Interviewer: The target is a HicB-like antitoxin domain-containing protein from Desulfovibrionaceae, and the binder is a 92-residue minibinder.
Target sequence: MHYPIIIIADKARGGATIVAPDLPGLVTEGDSMEEALHNLQEAVELYLEDADHAPAPSSLDAIMNHEDVTVHGGVVAFADLDLSFLDRRPQKVTVSLPTGLLKHVDAAARKKGMTRSGFLAWSADLAMRQRRLY
Starting binder: QKKEYEETYEEIIEQLFYKLLNSKYFQFVKSKRTSEFSEFYKIYDELIDMFDYLGNNPNLSYAEYRRLVLRILRYIQKLMREARRLYRKYKQ

Here is the predicted structure of the unmutated complex.
């Protein structure tokens, strides 16, 4: 889903601040433009964690009139945000895992108060959030 | 005497700060009280200092006020991110 964003360069630090007008108060930063954009996806996920829906993206005209553009020299860009995390419908899948690993998984899941599926989903999310996995 | 933009920003800040405080991530980090979370508490104390500064300085120019508001909003987001990271690393 494409959302308009406003990028404000931090000339003193060499980094950037990103404002997402459709998510009021969402402000991310990074020591580089690349880091700031990388942090935006995580920030959106946290902002919308308990939401049922995301707000509709604003029009370009609405964003071009935003004070961060007109007064503070922000540059409009569009971010392709992955909103698939809002789709919480379970999908049944079949996987084959080593029997010993599954026993370990089930023991660890029980210790954390999770189902097998919950533990596997949690573990996958954790692994994918490591900086530049691949 | 408050300006309209102050009421708008303060409402947004209040909503997001309340979301932070009520999150399971923040509640976990607060409940642990461990020295391993000392950097998180330092960032939180800096946020509280910014709230105090805002309350003690009612006559900031719009430019000064906006810079402070954006810093507050960045800190709230940083704290939420760090709380989730600590929750995922240490919840056991």
């Amino acid at each position: 889903m494409h959302y308009p964003i406003i990028i404000i360069a931090d000339k003193a630090r060499g980094g950037a601040t990103i404002v997402a007008p459709d998510l009021p108060g969402l402000v991310t930063e990074g020591d580089s433009m690349e880091e700031a954009l990388h942090n935006l996806q995580e920030a959106v996920e946290l902002y919308l964690e308990d939401a049922d829906h995301a707000p509709a993206p604003s029009s370009l005209d609405a964003i071009m009139n935003h004070e961060d553009v007109t007064v503070h020299g922000g540059v409009v860009a569009f971010a392709d945000l992955d909103l698939s995390f809002l789709d919480r419908r379970p999908q049944k899948v079949t996987v084959s895992l080593p029997t010993g690993l599954l026993k370990h998984v089930d023991a660890a899941a029980r210790k954390k108060g999770m189902t097998r599926s919950g533990f596997l989903a949690w573990s996958a999310d954790l692994a994918m959030r490591q900086r530049r996995l691949y | 005497q408050k300006k309209e933009y102050e009421e708008t920003y303060e409402e947004i800040i209040e909503q997001l700060f309340y979301k932070l405080l009520n999150s399971k991530y923040f509640q976990f980090v607060k409940s642990k009280r461990t020295s391993e979370f000392s950097e998180f508490y330092k960032i939180y104390d800096e946020l509280i200092d910014m709230f105090d500064y805002l309350g003690n300085n009612p006559n900031l120019s719009y430019a000064e006020y906006r810079r402070l508001v954006l810093r507050i909003l960045r800190y709230i987001q940083k704290l939420m991110r760090e709380a989730r990271r600590l929750y995922r690393k240490y919840k056991q």
Everything we discuss is computed, not measured: the interfaces are models, and their scores serve as predictions of binding. The opening round makes one edit on helix 4, R74I. How does it do?

Designer: It outperforms the starting design in silico, so R74I is carried forward. The original R74 lies against the target's V27 and E29 and forms a salt bridge with E29. I74 keeps both neighbors but gives up the charge pairing. Binder residues R71 and K78 now pair with E29 instead, so the acid still has partners. A likely reason for the gain is that isoleucine suits the hydrophobic V27 better than arginine does.

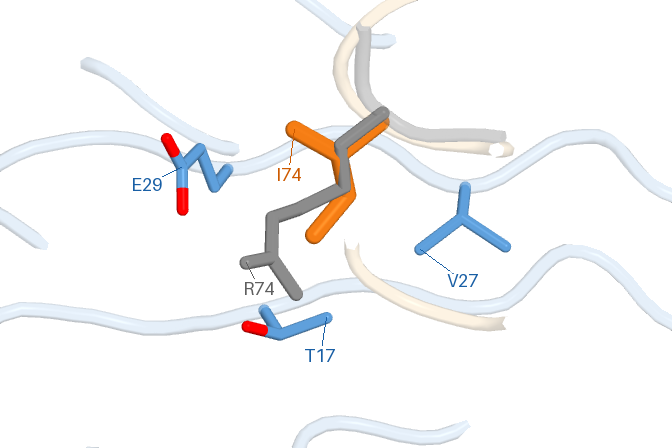
Close-up of R74I, with the old side chain in gray, the new one in orange and the target's T17, V27 and E29 in blue. Only one of the repeated predictions is pictured each time, with dashes for its possible hydrogen bonds; only those that persist from model to model count as bonds in the text.

Interviewer: Next comes Y9L, on helix 1. Where does that land?

Designer: Behind in the prediction, so the best design so far stays as it is. Y9 sits at the rim, making only slight contact with the target's E67, and L9 has no lasting contact at all. Leucine lacks tyrosine's polar hydroxyl, which may matter beside an acid, but so small a contact explains little.

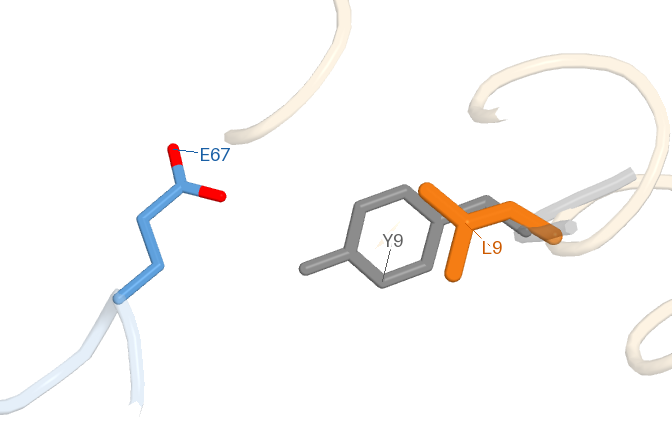
Close-up of Y9L near the target's E67.

Interviewer: Then two edits at once, I12V/R84Q, on helices 1 and 4.

Designer: That pair is far inferior by the score, and neither edit is kept. V12 still rests on the target's P24, as I12 does. At the other site, R84 forms a salt bridge with the target's E45 and lies against L46, with the target's like-charged R129 close by. Q84 keeps only L46. Losing the charge that answers E45 probably hurts, though the round can't separate the two edits.

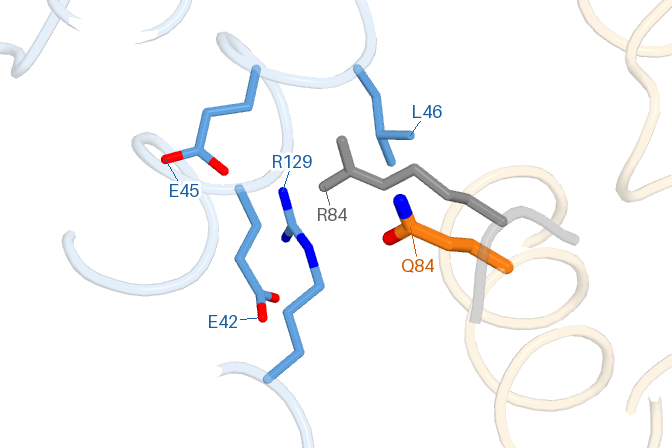
Close-up of the R84Q edit, with the target's E42, E45, L46 and R129.

Interviewer: What about L70V/M80V, both on helix 4?

Designer: It underperforms in silico by a wide margin, and the best design so far is unchanged. Yet the edited positions keep their neighbors: residue 70 still grazes the target's V27, and residue 80 still meets L46. The losses are elsewhere, including K19's hydrogen bond to the backbone of L46 and R84's salt bridge with E45. Valine is smaller than either original, so looser packing is a plausible cause.

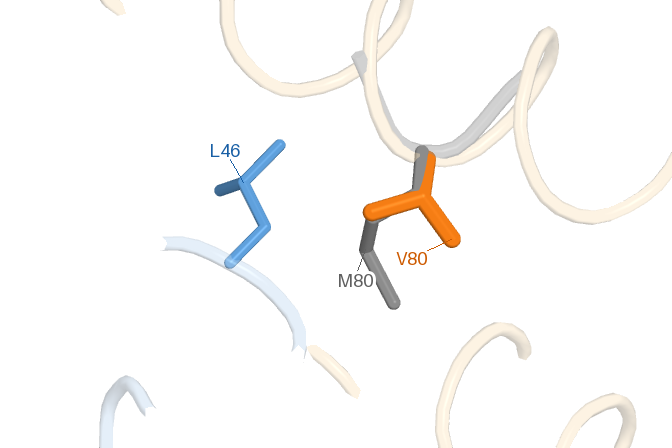
Close-up of the M80V edit beside the target's L46.

Interviewer: And I12T/L73H, which puts more polar side chains on helices 1 and 4?

Designer: Far behind in the prediction, so both are dropped. In the best design so far, I12 covers the target's P24, while L73 covers G25 and V27. With T12 and H73, the model can't place the binder reliably, so there are no new contacts to read. Polar groups may suit these largely nonpolar neighbors poorly, but which edit does the damage is unknown.

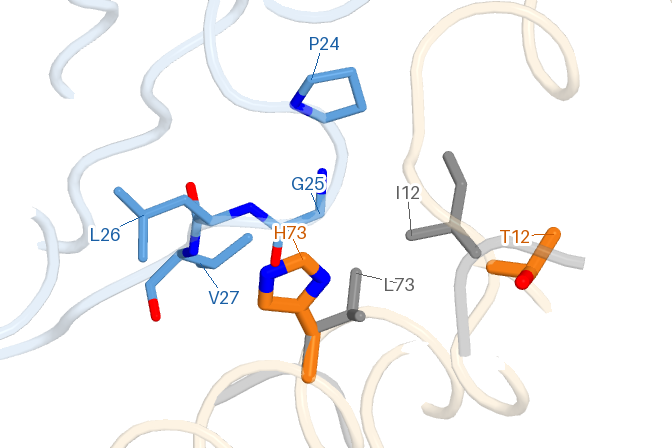
Close-up of I12T/L73H, laid onto the earlier design's pose, with the target's P24, G25, L26 and V27.

Interviewer: The next round tests K19L alone, on helix 1.

Designer: This one is far inferior by the score, and K19 stays. The lysine's side chain hydrogen-bonds to the backbone of the target's L46 and Y47 and also lies against Y47. L19 holds no steady contact with the target. Leucine can't form those hydrogen bonds, which probably accounts for much of the drop.

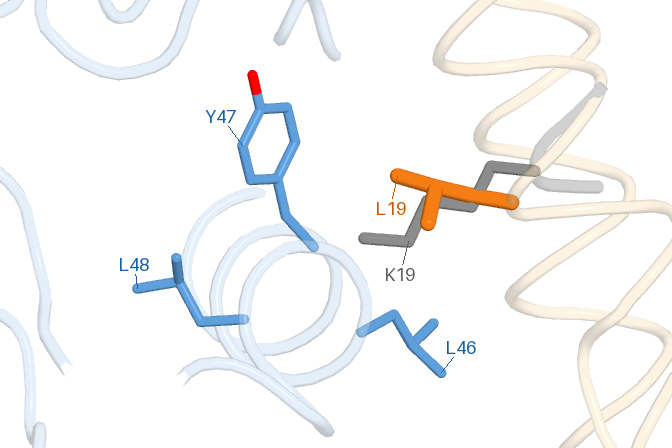
Close-up of K19L, with the target's L46, Y47 and L48.

Interviewer: R81H, on helix 4?

Designer: It comes out behind in the prediction, so R81 is retained. That arginine hydrogen-bonds to the target's N39 and packs against N39 and E42. With H81 the whole pose shifts, and the histidine meets the target's R132 and Y134 instead. Histidine is shorter and carries less positive charge at neutral pH, so it may be a weaker match for the acidic surface around E42.

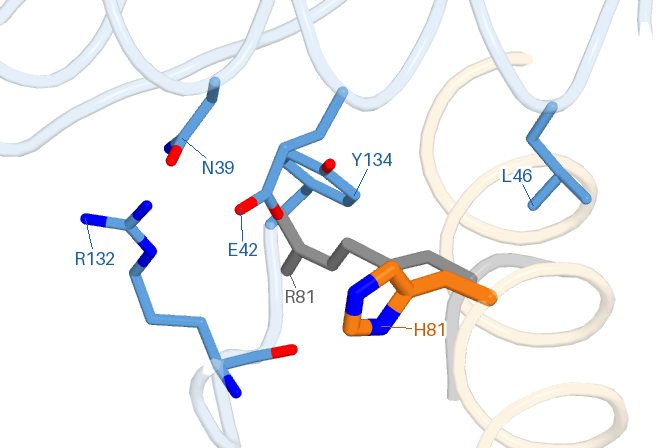
Close-up of R81H, with the target's N39, E42, L46, R132 and Y134.

Interviewer: Now position 73 by itself: L73Y.

Designer: It underperforms in silico, and heavily, so L73 remains. The leucine packs on the target's G25 and V27, whereas the Y73 version yields no trustworthy placement. Perhaps a side chain both bulky and polar is hard to fit here, but without a dependable pose that is only a guess.

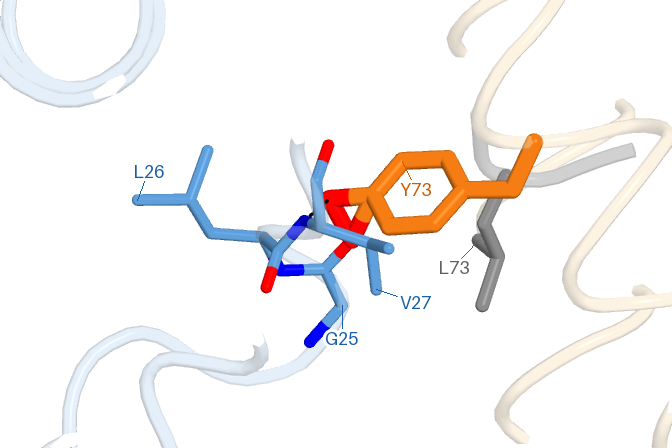
Close-up of L73Y, with the target's G25, L26 and V27.

Interviewer: And L73F, the same ring without the hydroxyl?

Designer: It is level with the best design so far by the score, which isn't enough to replace it. F73 keeps the contacts with the target's G25 and V27, although K19 loses its backbone hydrogen bonds to L46 and Y47. Since phenylalanine is tolerated, the size of the ring alone seems an unlikely cause of tyrosine's trouble.

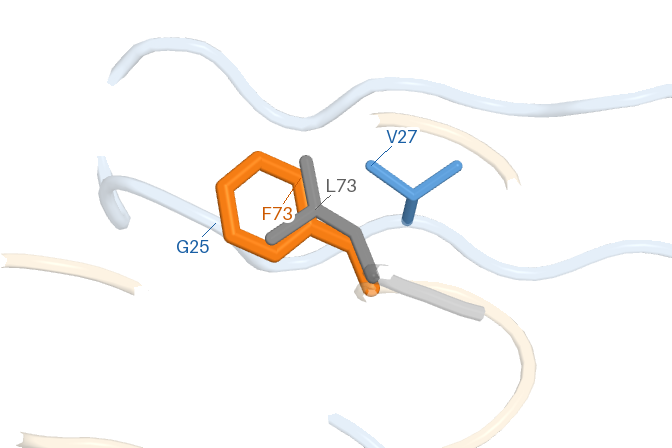
Close-up of L73F, with the target's G25 and V27.

Interviewer: Back to helix 1, with K19P.

Designer: Far behind in the prediction, so the lysine stays again. P19 has no steady contact with the target, and the hydrogen bonds to the backbone of L46 and Y47 disappear. Some contacts appear elsewhere, such as Y9 hydrogen-bonding to E67, but they don't make up the difference. Like leucine, proline lacks the lysine's charged, hydrogen-bonding group.

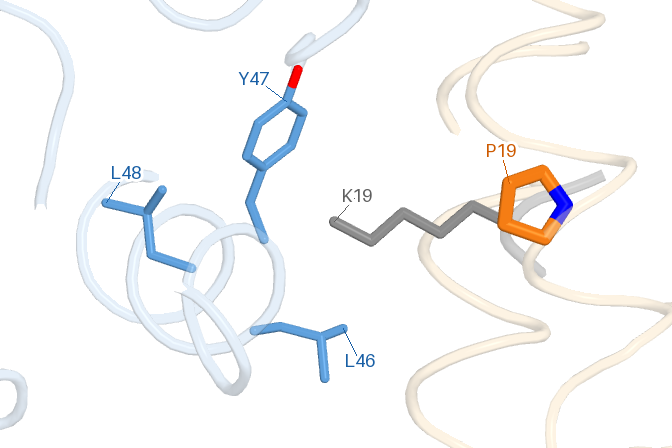
Close-up of K19P, with the target's L46, Y47 and L48.

Interviewer: Three edits on helix 4 follow: L73Y/K78S/R84L.

Designer: The trio is far inferior by the score, and none of it is carried forward. The best design so far has L73 on the target's G25 and V27, K78 paired with E29, and R84 paired with E45. The variant has no reliable pose, so its contacts can't be compared. Removing two positive charges that face acids probably doesn't help, but L73Y fares just as badly alone.

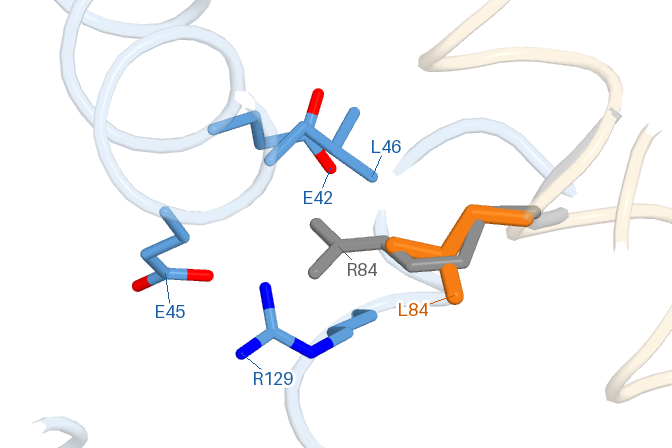
Close-up of the R84L edit, laid onto the earlier design's pose, with the target's E42, E45, L46 and R129.

Interviewer: What does R66Y/M80L do, again on helix 4?

Designer: It comes out ahead in the prediction, so both edits join R74I in the best design so far. R66 forms a salt bridge with the target's D68 and a hydrogen bond to H72. Y66 hydrogen-bonds to D68 instead and packs on I8, D68 and H72. L80 still touches L46, as M80 does. Tyrosine's aromatic ring may suit this mixed patch, though the edits aren't tested apart.

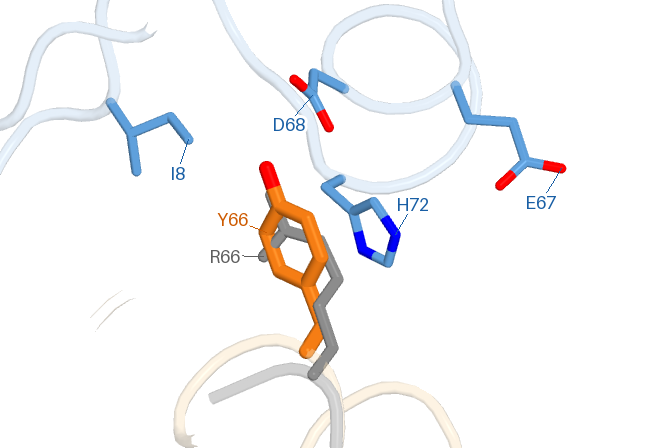
Close-up of the R66Y edit, with the target's I8, E67, D68 and H72.

Interviewer: On that new design, L70M/L73N?

Designer: It falls far short in silico, and both leucines stay. M70 keeps its contact with the target's V27. N73 also stays on V27 and hydrogen-bonds to the backbone of G25. Meanwhile Y66 no longer packs on I8 or D68, and K19 loses its hydrogen bond to the backbone of Y47. Those losses may contribute, but the contacts don't fully explain so large a drop.

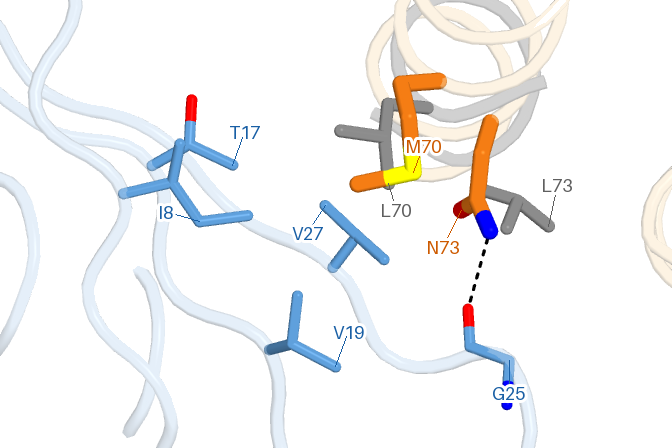
Close-up of L70M/L73N, with the target's I8, T17, V19, G25 and V27.

Interviewer: Next, K24R/R71D/I74L, spanning helices 2 and 4.

Designer: There is no real difference by the score, so the best design so far stands. R24 gains a salt bridge with the target's E49, which K24 only grazes. R71 gives up its pairing with E29, and D71 pairs with the target's R13 instead. L74 keeps V27 and E29 and adds T28. The charge pairs gained and lost may roughly cancel.

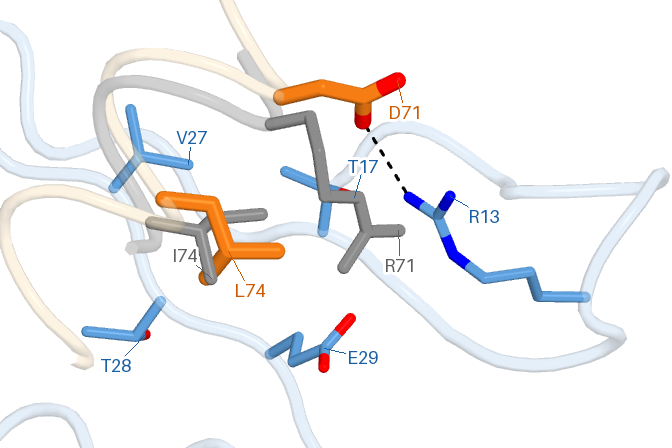
Close-up of the R71D and I74L edits, with the target's R13, T17, V27, T28 and E29.

Interviewer: And L73G/I74V/R88Q?

Designer: That trio is far behind in the prediction and is set aside. G73 barely reaches the target's V27 and loses G25. V74 keeps V27 and E29. Q88 hydrogen-bonds to D125, where R88 forms a salt bridge. Glycine has no side chain to fill the space, a plausible weakness, but the three effects can't be separated.

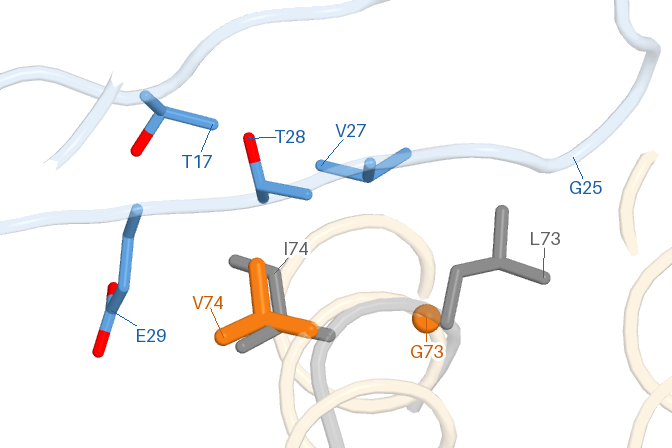
Close-up of the L73G and I74V edits, with the target's T17, G25, V27, T28 and E29.

Interviewer: Then Y9A/L70M/R88W.

Designer: It roughly ties with the best design so far in silico, so nothing changes. Y9 makes only light contact with the target's D68 and H72, and A9 makes none that lasts. M70 stays on V27. R88 trades its salt bridge with D125 for W88 packing on the target's W122. One aromatic ring against another may offset the lost charge pair.

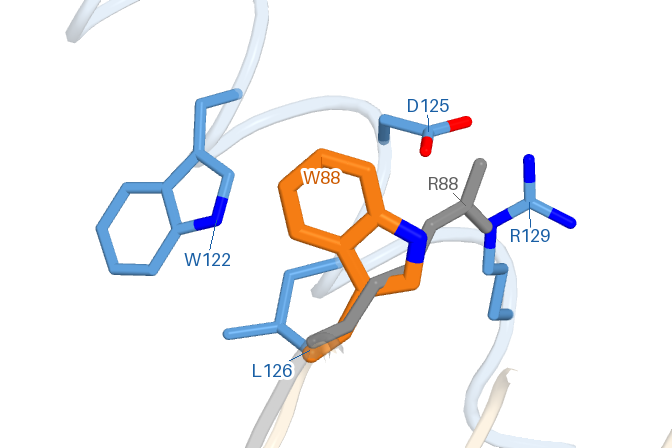
Close-up of the R88W edit, with the target's W122, D125, L126 and R129.

Interviewer: L73N returns in the next round, as L73N/Y75T/Q77F.

Designer: This combination is superior by the score, and all three edits are carried forward. N73 holds on to the target's G25 and V27. Position 75 has no steady target contact before or after. Q77 packs on L26 and A43, and F77 keeps both while adding Y47. The larger, aromatic F77 probably helps, but no round isolates it.

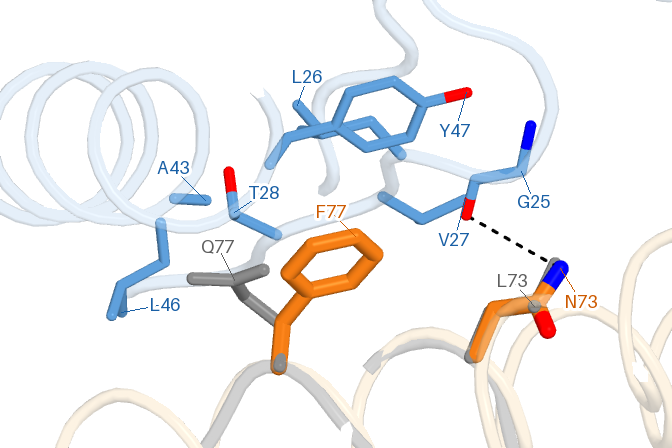
Close-up of the L73N and Q77F edits, with the target's G25, L26, V27, T28, A43, L46 and Y47.

Interviewer: And on that design, Y66F/F77L/R84T?

Designer: It is far inferior by the score, so Y66, F77 and R84 all stay. They meet the target at D68 and H72, at L26, A43 and Y47, and at E45 and L46, respectively. The triple variant gives no pose worth trusting. Two of the edits remove polar or charged groups that face acids, a possible cause, but the blame can't be assigned.

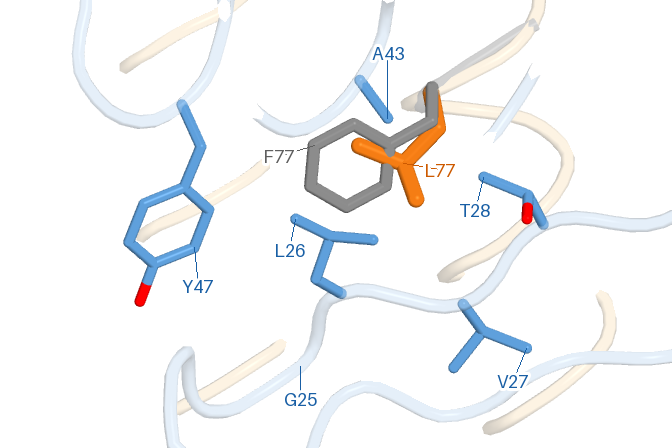
Close-up of the F77L edit, laid onto the earlier design's pose, with the target's G25, L26, V27, T28, A43 and Y47.

Interviewer: Which design finishes on top?

Designer: The one from the L73N/Y75T/Q77F round, which also carries R74I and R66Y/M80L. It far outperforms the starting design in silico.
Final binder: QKKEYEETYEEIIEQLFYKLLNSKYFQFVKSKRTSEFSEFYKIYDELIDMFDYLGNNPNLSYAEYYRLVLRINITIFKLLREARRLYRKYKQ

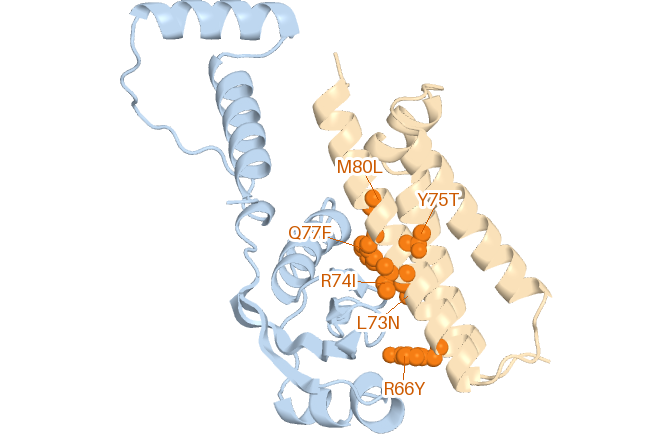
The whole final complex, with the target in pale blue, the binder in pale orange and the side chains that differ from the start as orange spheres.

Interviewer: So what does this target want from a binder?

Designer: The predictions favor a long helix 4 with a hydrophobic stretch flanked by charge, supported by helices 1 and 2. I74 suits the target's V27, and leucine does about as well there in a combined round. F77 appears to suit L26, A43 and Y47. Position 73 is less simple: leucine and phenylalanine score alike, tyrosine fails alone, and asparagine succeeds only in the round that also brings F77.

Around that stretch, the target's acids call for partners. K19 has the clearest case, since both single replacements fall far behind. R81 faces N39 and E42, and histidine is worse there. R84 faces E45, and every round that replaces it fares far worse, though always alongside other edits. Y66 looks well matched to D68 and H72, with the same caution. Positions 9 and 88 seem more forgiving, at least in some combinations.

What the predictions advise against is losing K19, putting tyrosine at 73, or stripping positive charge from helix 4 where it faces E42 and E45. Whether any of these designs truly binds is still unknown.